Engineer: The target is the UPF0102 protein SAMN02910418_02082 from Bowdeniella, or possibly one domain of it: MPGGLCSMSTHNQRLGTYGEDTAAAYLVSHGYQIIDRNWRCAAGEVDIVAKASGGPICLVEVKTRSTFAYGHPAESITRAKIARMRQVAGYWRREKGGPHPVRLDLICVDASGTTPQVWHLEGADR

The starting design is a 76-residue minibinder: MLTPAMRKFYRKLKRRENRILLFFFGIFVHEVRRAGLEGLSEEELDRRFKAYMREKILDWEEEEEAEELLRELREV

This is the structural model for those sequences.
Amino acid sequence: MPGGLCSMSTHNQRLGTYGEDTAAAYLVSHGYQIIDRNWRCAAGEVDIVAKASGGPICLVEVKTRSTFAYGHPAESITRAKIARMRQVAGYWRREKGGPHPVRLDLICVDASGTTPQVWHLEGADR
Amino acid sequence: MLTPAMRKFYRKLKRRENRILLFFFGIFVHEVRRAGLEGLSEEELDRRFKAYMREKILDWEEEEEAEELLRELREV
């Protein structure tokens, strides 16, 4: 990893890493197994790939916020984002796959306090 | 923790069994608390949450899906 990033860029990298680590810990504490992180393919990238106990392979997008204000732009679930996640799921199945179904999830992390708050949407495409 | 007004609104939302609405409501309540607005009435929470949700779906490409969510929200 290159060092010496500017203060805003370094802050955003630390925030994103904190959020992803927080989301991964949340998933583990809820019985998920982390399969991979920051997995890339021709269709794009997914932040976390996790296996629910007895359930699907979950492709998880993580969004982290360090500032909270009423009316602040918040997480959006767009058809374009869902379609891209489905394409990534297709690549995952081809390259790494097994018999398990794939589910698309979203996690939002509030990193503004000393204890993070986490919200998990299971099945963002349903 | 939820105020009495928030709990009442949450129960209404829960009856709709819409995971997207419940997900965003959790975040919305957190934002309301951080803004110091815990004293809002159920009616004011309803107005603000509906506006909040309209903002979240502005980027939806499929108008039919957005209209369905808004229809679910109106019935809360």

How does it sit?

Analyst: All the structures here are predicted, and every effect on binding is a computed judgment of the interface, not a measurement. The binder's second helix lies across the target's strands, with F23 against target L106, W119, H120 and L121, and I27 against C108 and W119. Along that helix, E31 and R34 form salt bridges with target R65 and D110. Farther along the binder, W60 rests on target I77, while E62 and E65 pair with target R79.

Engineer: The first trial is K56E/E61Y. What happens?

Analyst: Computed binding goes up sharply. K56, in the binder's third helix, lay against target A74; glutamate there forms salt bridges with target K63 and R65. In the following loop, binder E61 only grazed target A80, whereas tyrosine packs against I82 and hydrogen-bonds to the A124 backbone. The pose shifts, bringing binder L58 and D59 to the target's K81 backbone and D59 to K63, while E65 loses target R79. Charge matching and added nonpolar contact could both contribute, so neither substitution gets sole credit. This becomes the baseline.

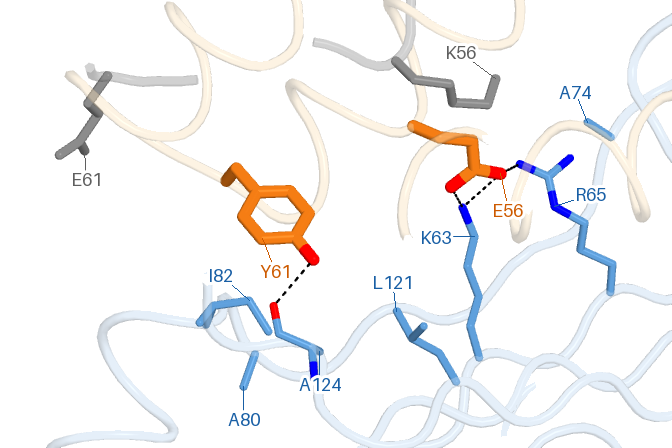
K56E/E61Y near target K63, R65, I82 and A124, with old side chains gray, new ones orange and target residues blue. In every panel, a dashed line is a polar contact in that particular model; some don't hold up in repeat predictions, and the text doesn't count them.

Engineer: What about F23W/Y61A?

Analyst: The modelled interface deteriorates severely, and no reliable pose emerges. In the baseline, F23 nestles among target C108, W119, H120 and L121. Tryptophan may be too bulky there, and alanine removes the ring that meets target I82, but this trial cannot separate the two effects.

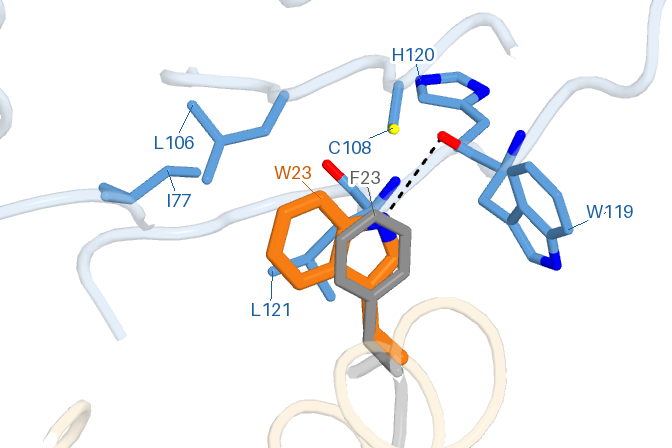
F23W beside target C108, W119, H120 and L121.

Engineer: And Y61D by itself?

Analyst: It is predicted to impair binding greatly, leaving the binder's placement uncertain. Aspartate is short and charged, a poor partner for target I82. That suggests the tyrosine's packing matters in this pose, so Y61 stays.

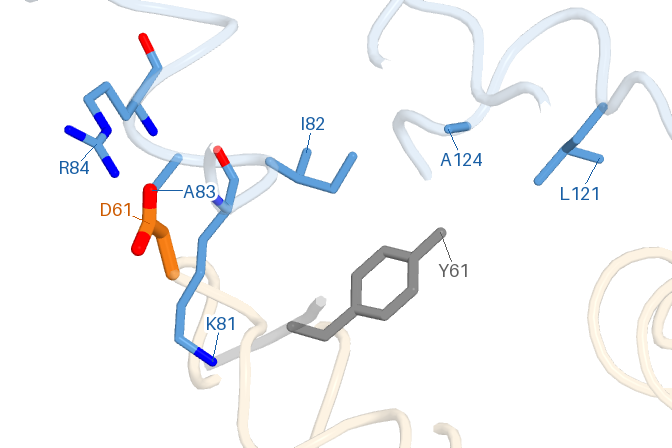
Y61D overlaid on the baseline pose, near target I82 and A124.

Engineer: How does W60R fare?

Analyst: Computed binding falls steeply. Binder W60, at the end of the third helix, now packs against the target's E61, K63, T78 and L106, and its backbone hydrogen-bonds with I82. Arginine gives no dependable pose. It probably cannot replace the broad ring, and it would put positive charge near target K63.

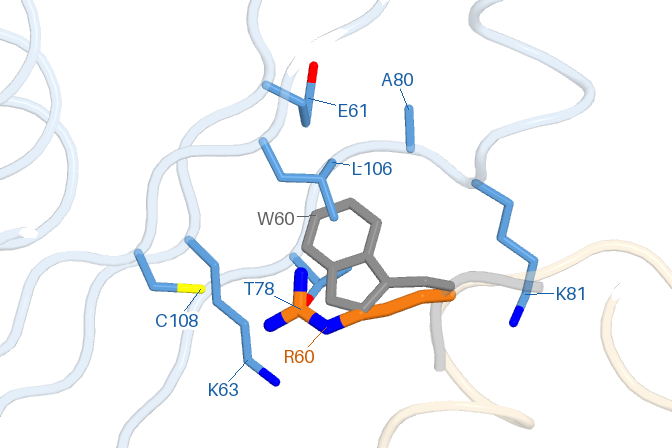
W60R overlaid on the baseline pose, near target E61, K63, T78 and L106.

Engineer: Next is G26P, in the second helix.

Analyst: The modelled interface improves. Glycine hardly reached target W119, while proline packs against it. Binder H30 also gains packing on target D110, though R34 loses its salt bridge there. Proline usually strains a helix, but here its nonpolar ring may fill a gap beside the tryptophan. G26P joins the baseline.

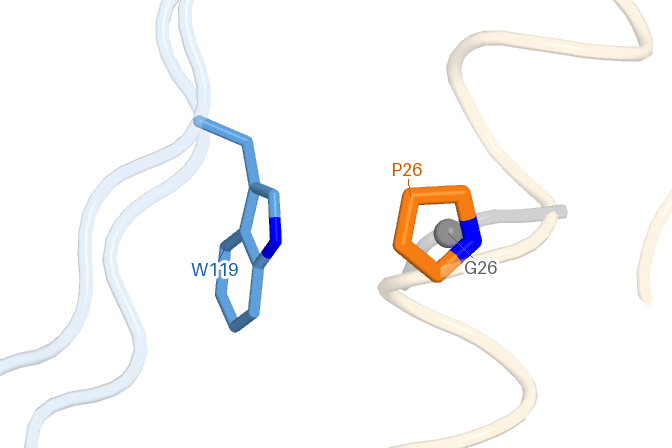
G26P beside target W119.

Engineer: What does F23L do?

Analyst: Computed binding drops a long way, with no trustworthy pose. Leucine is still hydrophobic, but it lacks the flat ring that lies among target C108, W119, H120 and L121. Nonpolar character alone seems insufficient.

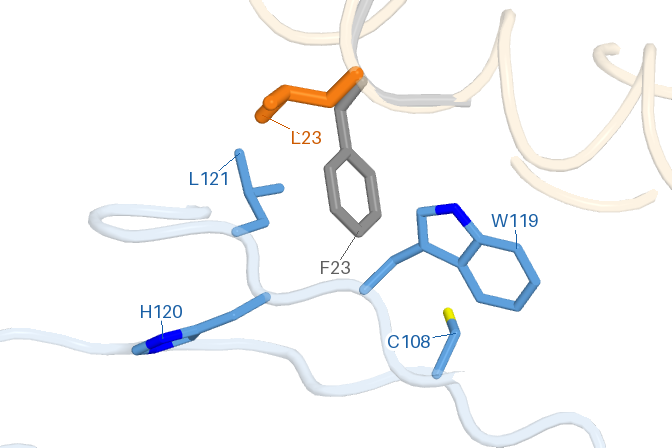
F23L overlaid on the baseline pose, near target C108, W119 and L121.

Engineer: And F23S?

Analyst: A large loss of binding is predicted, and the placement is again unresolved. Small, polar serine would presumably leave most of the space beside target W119 and L121 empty.

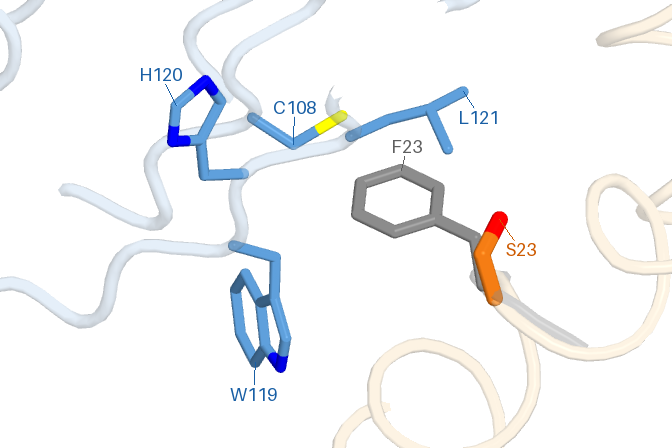
F23S overlaid on the baseline pose, near target W119, H120 and L121.

Engineer: One residue along, what about F24Y?

Analyst: The modelled interface deteriorates badly and yields no reliable pose. Binder F24 makes only glancing contact with target C108, so the contacts do not explain a loss this large. The added hydroxyl may lack room or a hydrogen-bond partner.

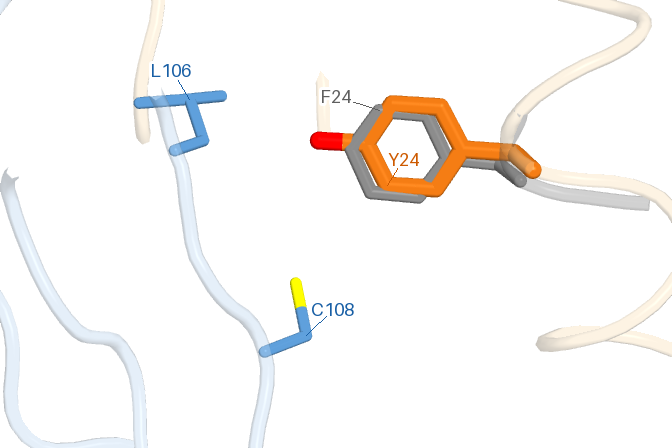
F24Y overlaid on the baseline pose, near target L106 and C108.

Engineer: How does H30R compare?

Analyst: Computed binding goes down. Binder H30 hydrogen-bonds to target D110 and packs against D110, Q117 and W119. Arginine keeps those neighbors and forms a salt bridge with D110, and binder R34 regains its own. The contacts offer no clear reason for the decline, a reminder that extra salt bridges need not help. Histidine stays.

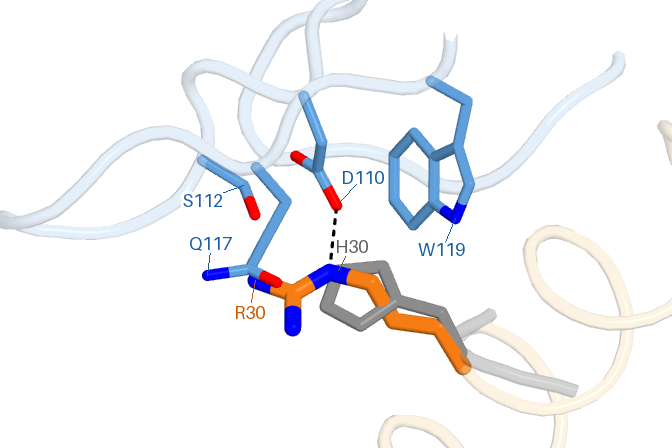
H30R beside target D110, Q117 and W119.

Engineer: What comes of Y52D, in the third helix?

Analyst: It is predicted to improve binding. Tyrosine only brushed target R65, while aspartate forms a salt bridge with it, adding a second acid from this helix to the basic patch. The pose shifts too: binder I20 settles against target I82 and L106, and R19 against L121. Meanwhile H30 loses target D110, and W60 leaves K63. The gain may reflect both charge pairing and repacking. Y52D is carried into the baseline.

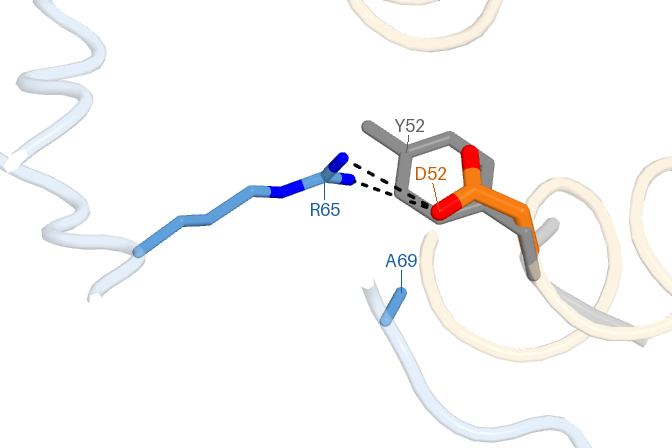
Y52D near target R65 and A69, with the previous binder overlaid on the new pose.

Engineer: Now F23Y/E31K?

Analyst: Computed binding plunges, and no pose is convincing. Tyrosine adds a hydroxyl to the largely nonpolar site around binder F23, which now includes target L106. Binder E31 pairs with target R65 and packs against F68, so lysine could turn attraction into repulsion. Either substitution might be responsible.

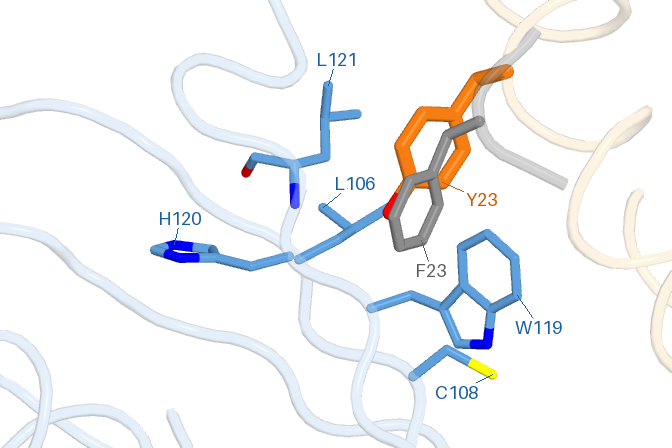
F23Y overlaid on the baseline pose, near target L106, W119 and L121.

Engineer: What about R19N?

Analyst: The modelled interface deteriorates greatly. Binder R19, in the second helix, packs against target L121 and R126, despite the latter's like charge, and hydrogen-bonds to the backbone of E122 and G123. Asparagine scarcely reaches L121. The pose shifts, and binder I20 loses target I82 and L106, while F24 loses C108. Arginine's length and hydrogen-bond donors appear to hold this end of the helix in place.

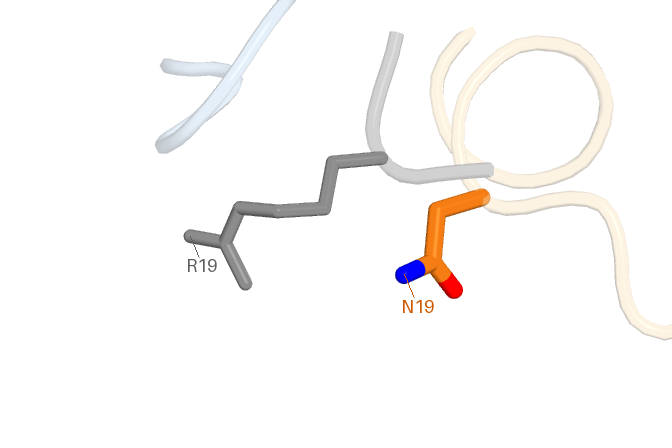
R19N with the previous binder overlaid on the new pose and no target residue close enough to draw.

Engineer: And E62D, in the loop after the third helix?

Analyst: Computed binding is essentially unchanged. Glutamate packs against target A80 and A83; the shorter aspartate just skims T78 and A80, while binder W60 picks up target M85. The lost packing seems to matter little. The baseline keeps E62.

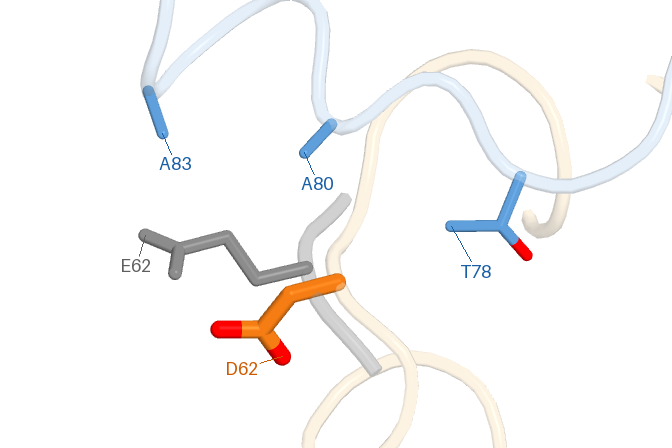
E62D near target T78, A80 and A83.

Engineer: What is the result for R34E?

Analyst: It is predicted to impair binding severely, with no settled pose. Binder R34 has a salt bridge with target D110 in the current baseline, and glutamate would set two acids side by side. Since G26P gave up that bridge and still gained, repulsion may matter more than the missing pair.

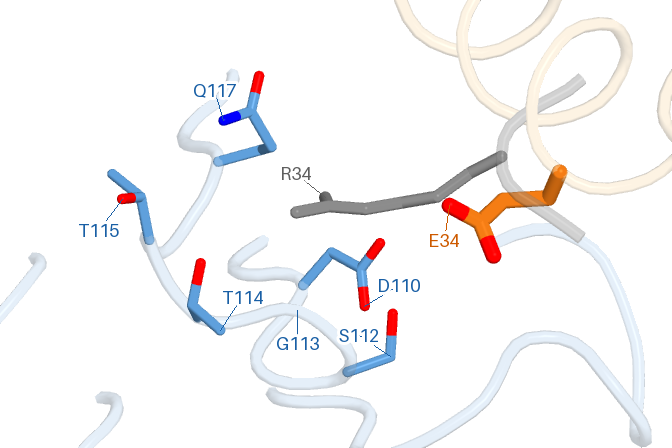
R34E near target D110, S112 and Q117.

Engineer: The next trial is I20E/F23D.

Analyst: Computed binding goes far down, and the binder has no reliable placement. I20 sits against target I82, L106 and A124, next to the site that F23 fills. Burying acids against these nonpolar surfaces is probably costly, though their separate shares are unknown.

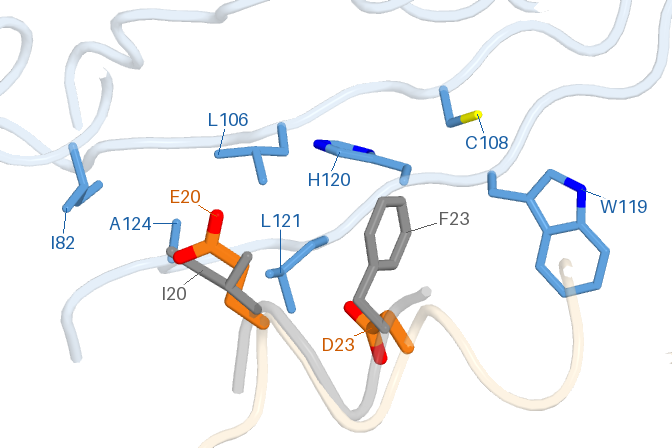
I20E/F23D overlaid on the baseline pose, near target I82, L106, W119 and L121.

Engineer: How about E31S/E62P?

Analyst: The modelled interface holds about level. Serine keeps contact with target F68 but gives up the R65 salt bridge, also removing an acid from near target D110. Proline only grazes target A80. Elsewhere, binder R34 gains target Q117 and Y61 loses I82. These effects may offset each other, and binder D52 and E56 remain available to R65. Neither substitution is kept.

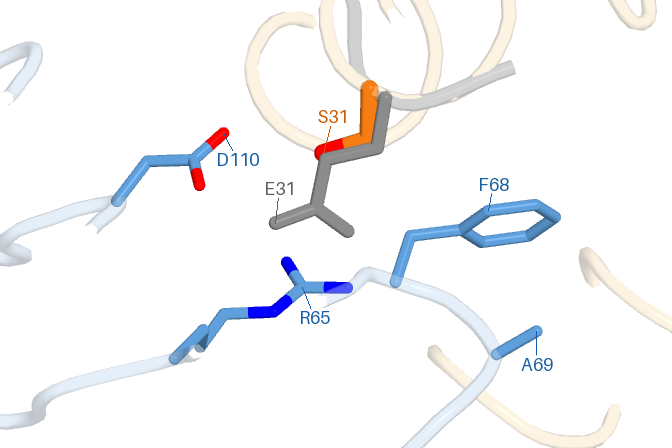
E31S near target R65, F68 and D110.

Engineer: What does F23Y do alone?

Analyst: A steep fall in binding is predicted, without a dependable pose. The hydroxyl is enough by itself, perhaps because the site around target L106, W119 and L121 cannot accommodate it. The earlier pairing therefore says little about E31K.

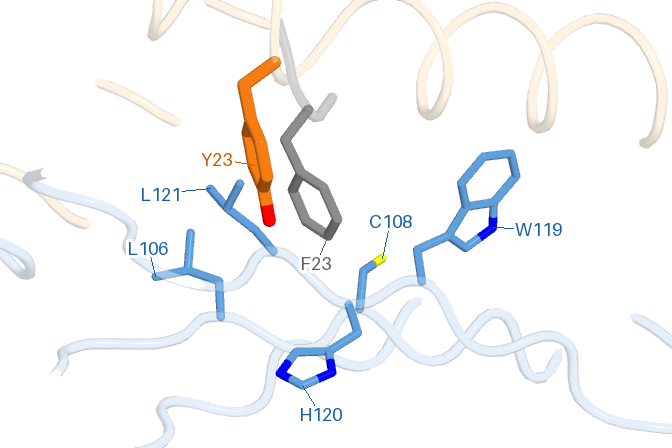
F23Y overlaid on the baseline pose, near target L106, C108, W119 and L121.

Engineer: And F23I?

Analyst: The modelled interface deteriorates heavily, leaving the pose uncertain. Branched isoleucine, like leucine, probably cannot reproduce the ring's fit against target W119 and its neighbors.

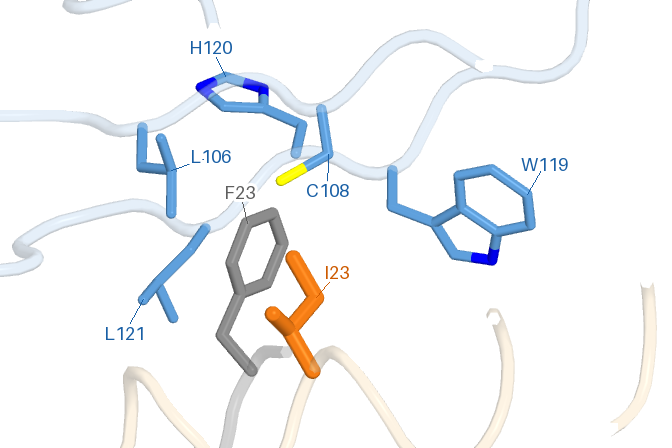
F23I near target L106, C108, W119 and L121.

Engineer: What happens with F24L/W60Y?

Analyst: Computed binding drops sharply, and no credible pose results. Binder F24 now packs against target K63 and C108. W60 lies on the target's E61, K81 and L106, with backbone hydrogen bonds to K81 and I82. Both replacements are smaller and may leave gaps, but neither is isolated here.

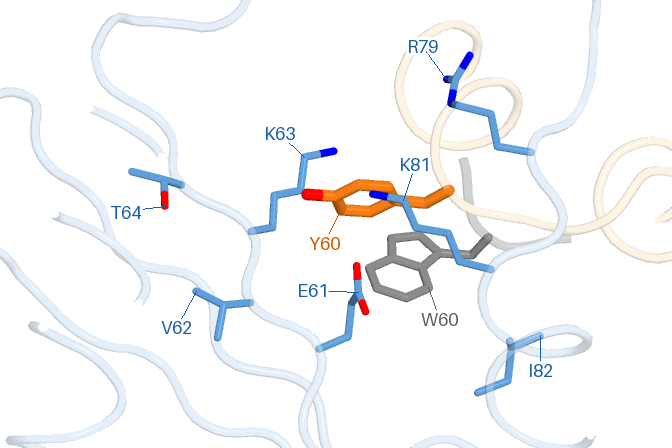
W60Y overlaid on the baseline pose, near target E61, K63, K81 and I82.

Engineer: Which design is best overall?

Analyst: The one carrying G26P/Y52D/K56E/E61Y. Its interface is confidently modelled, and its predicted binding is far better than the starting design's: MLTPAMRKFYRKLKRRENRILLFFFPIFVHEVRRAGLEGLSEEELDRRFKADMREEILDWYEEEEAEELLRELREV

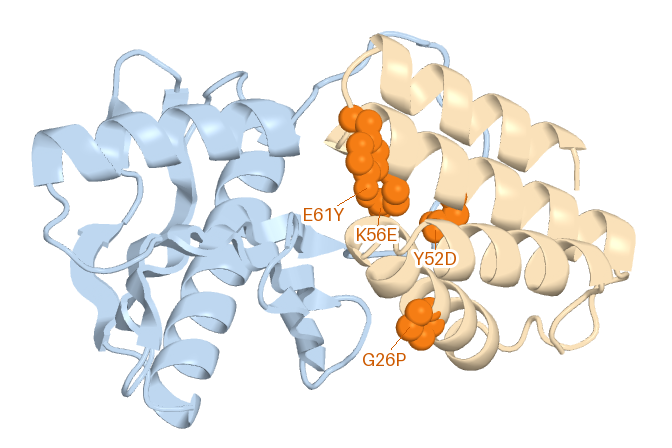
The final complex, with the target pale blue, the binder pale orange and side chains that differ from the start as orange spheres.

Engineer: So what does this target want from a binder?

Analyst: The predictions favor a close nonpolar fit on the target's strands. At its center is phenylalanine at binder position 23, among target L106, C108, W119, H120 and L121, and no replacement tried there holds up. I20, F24 and I27 surround it, with proline preferred to glycine at 26. A second anchor uses the aromatic rings of binder W60 and Y61, with backbone hydrogen bonds from residues 58 to 60 to the target's 79 to 82 stretch.

Around these, the predictions favor acids at binder positions 52 and 56 facing target R65 and K63, arginine at 19 reaching the target's E122 and G123 backbone, and arginine at 34 near target D110. Histidine is preferred to arginine at 30, while position 62, and apparently 31, allow more freedom. They disfavor hydroxyls on F23 or F24, charges replacing the anchoring rings, asparagine at 19 and an acid at 34.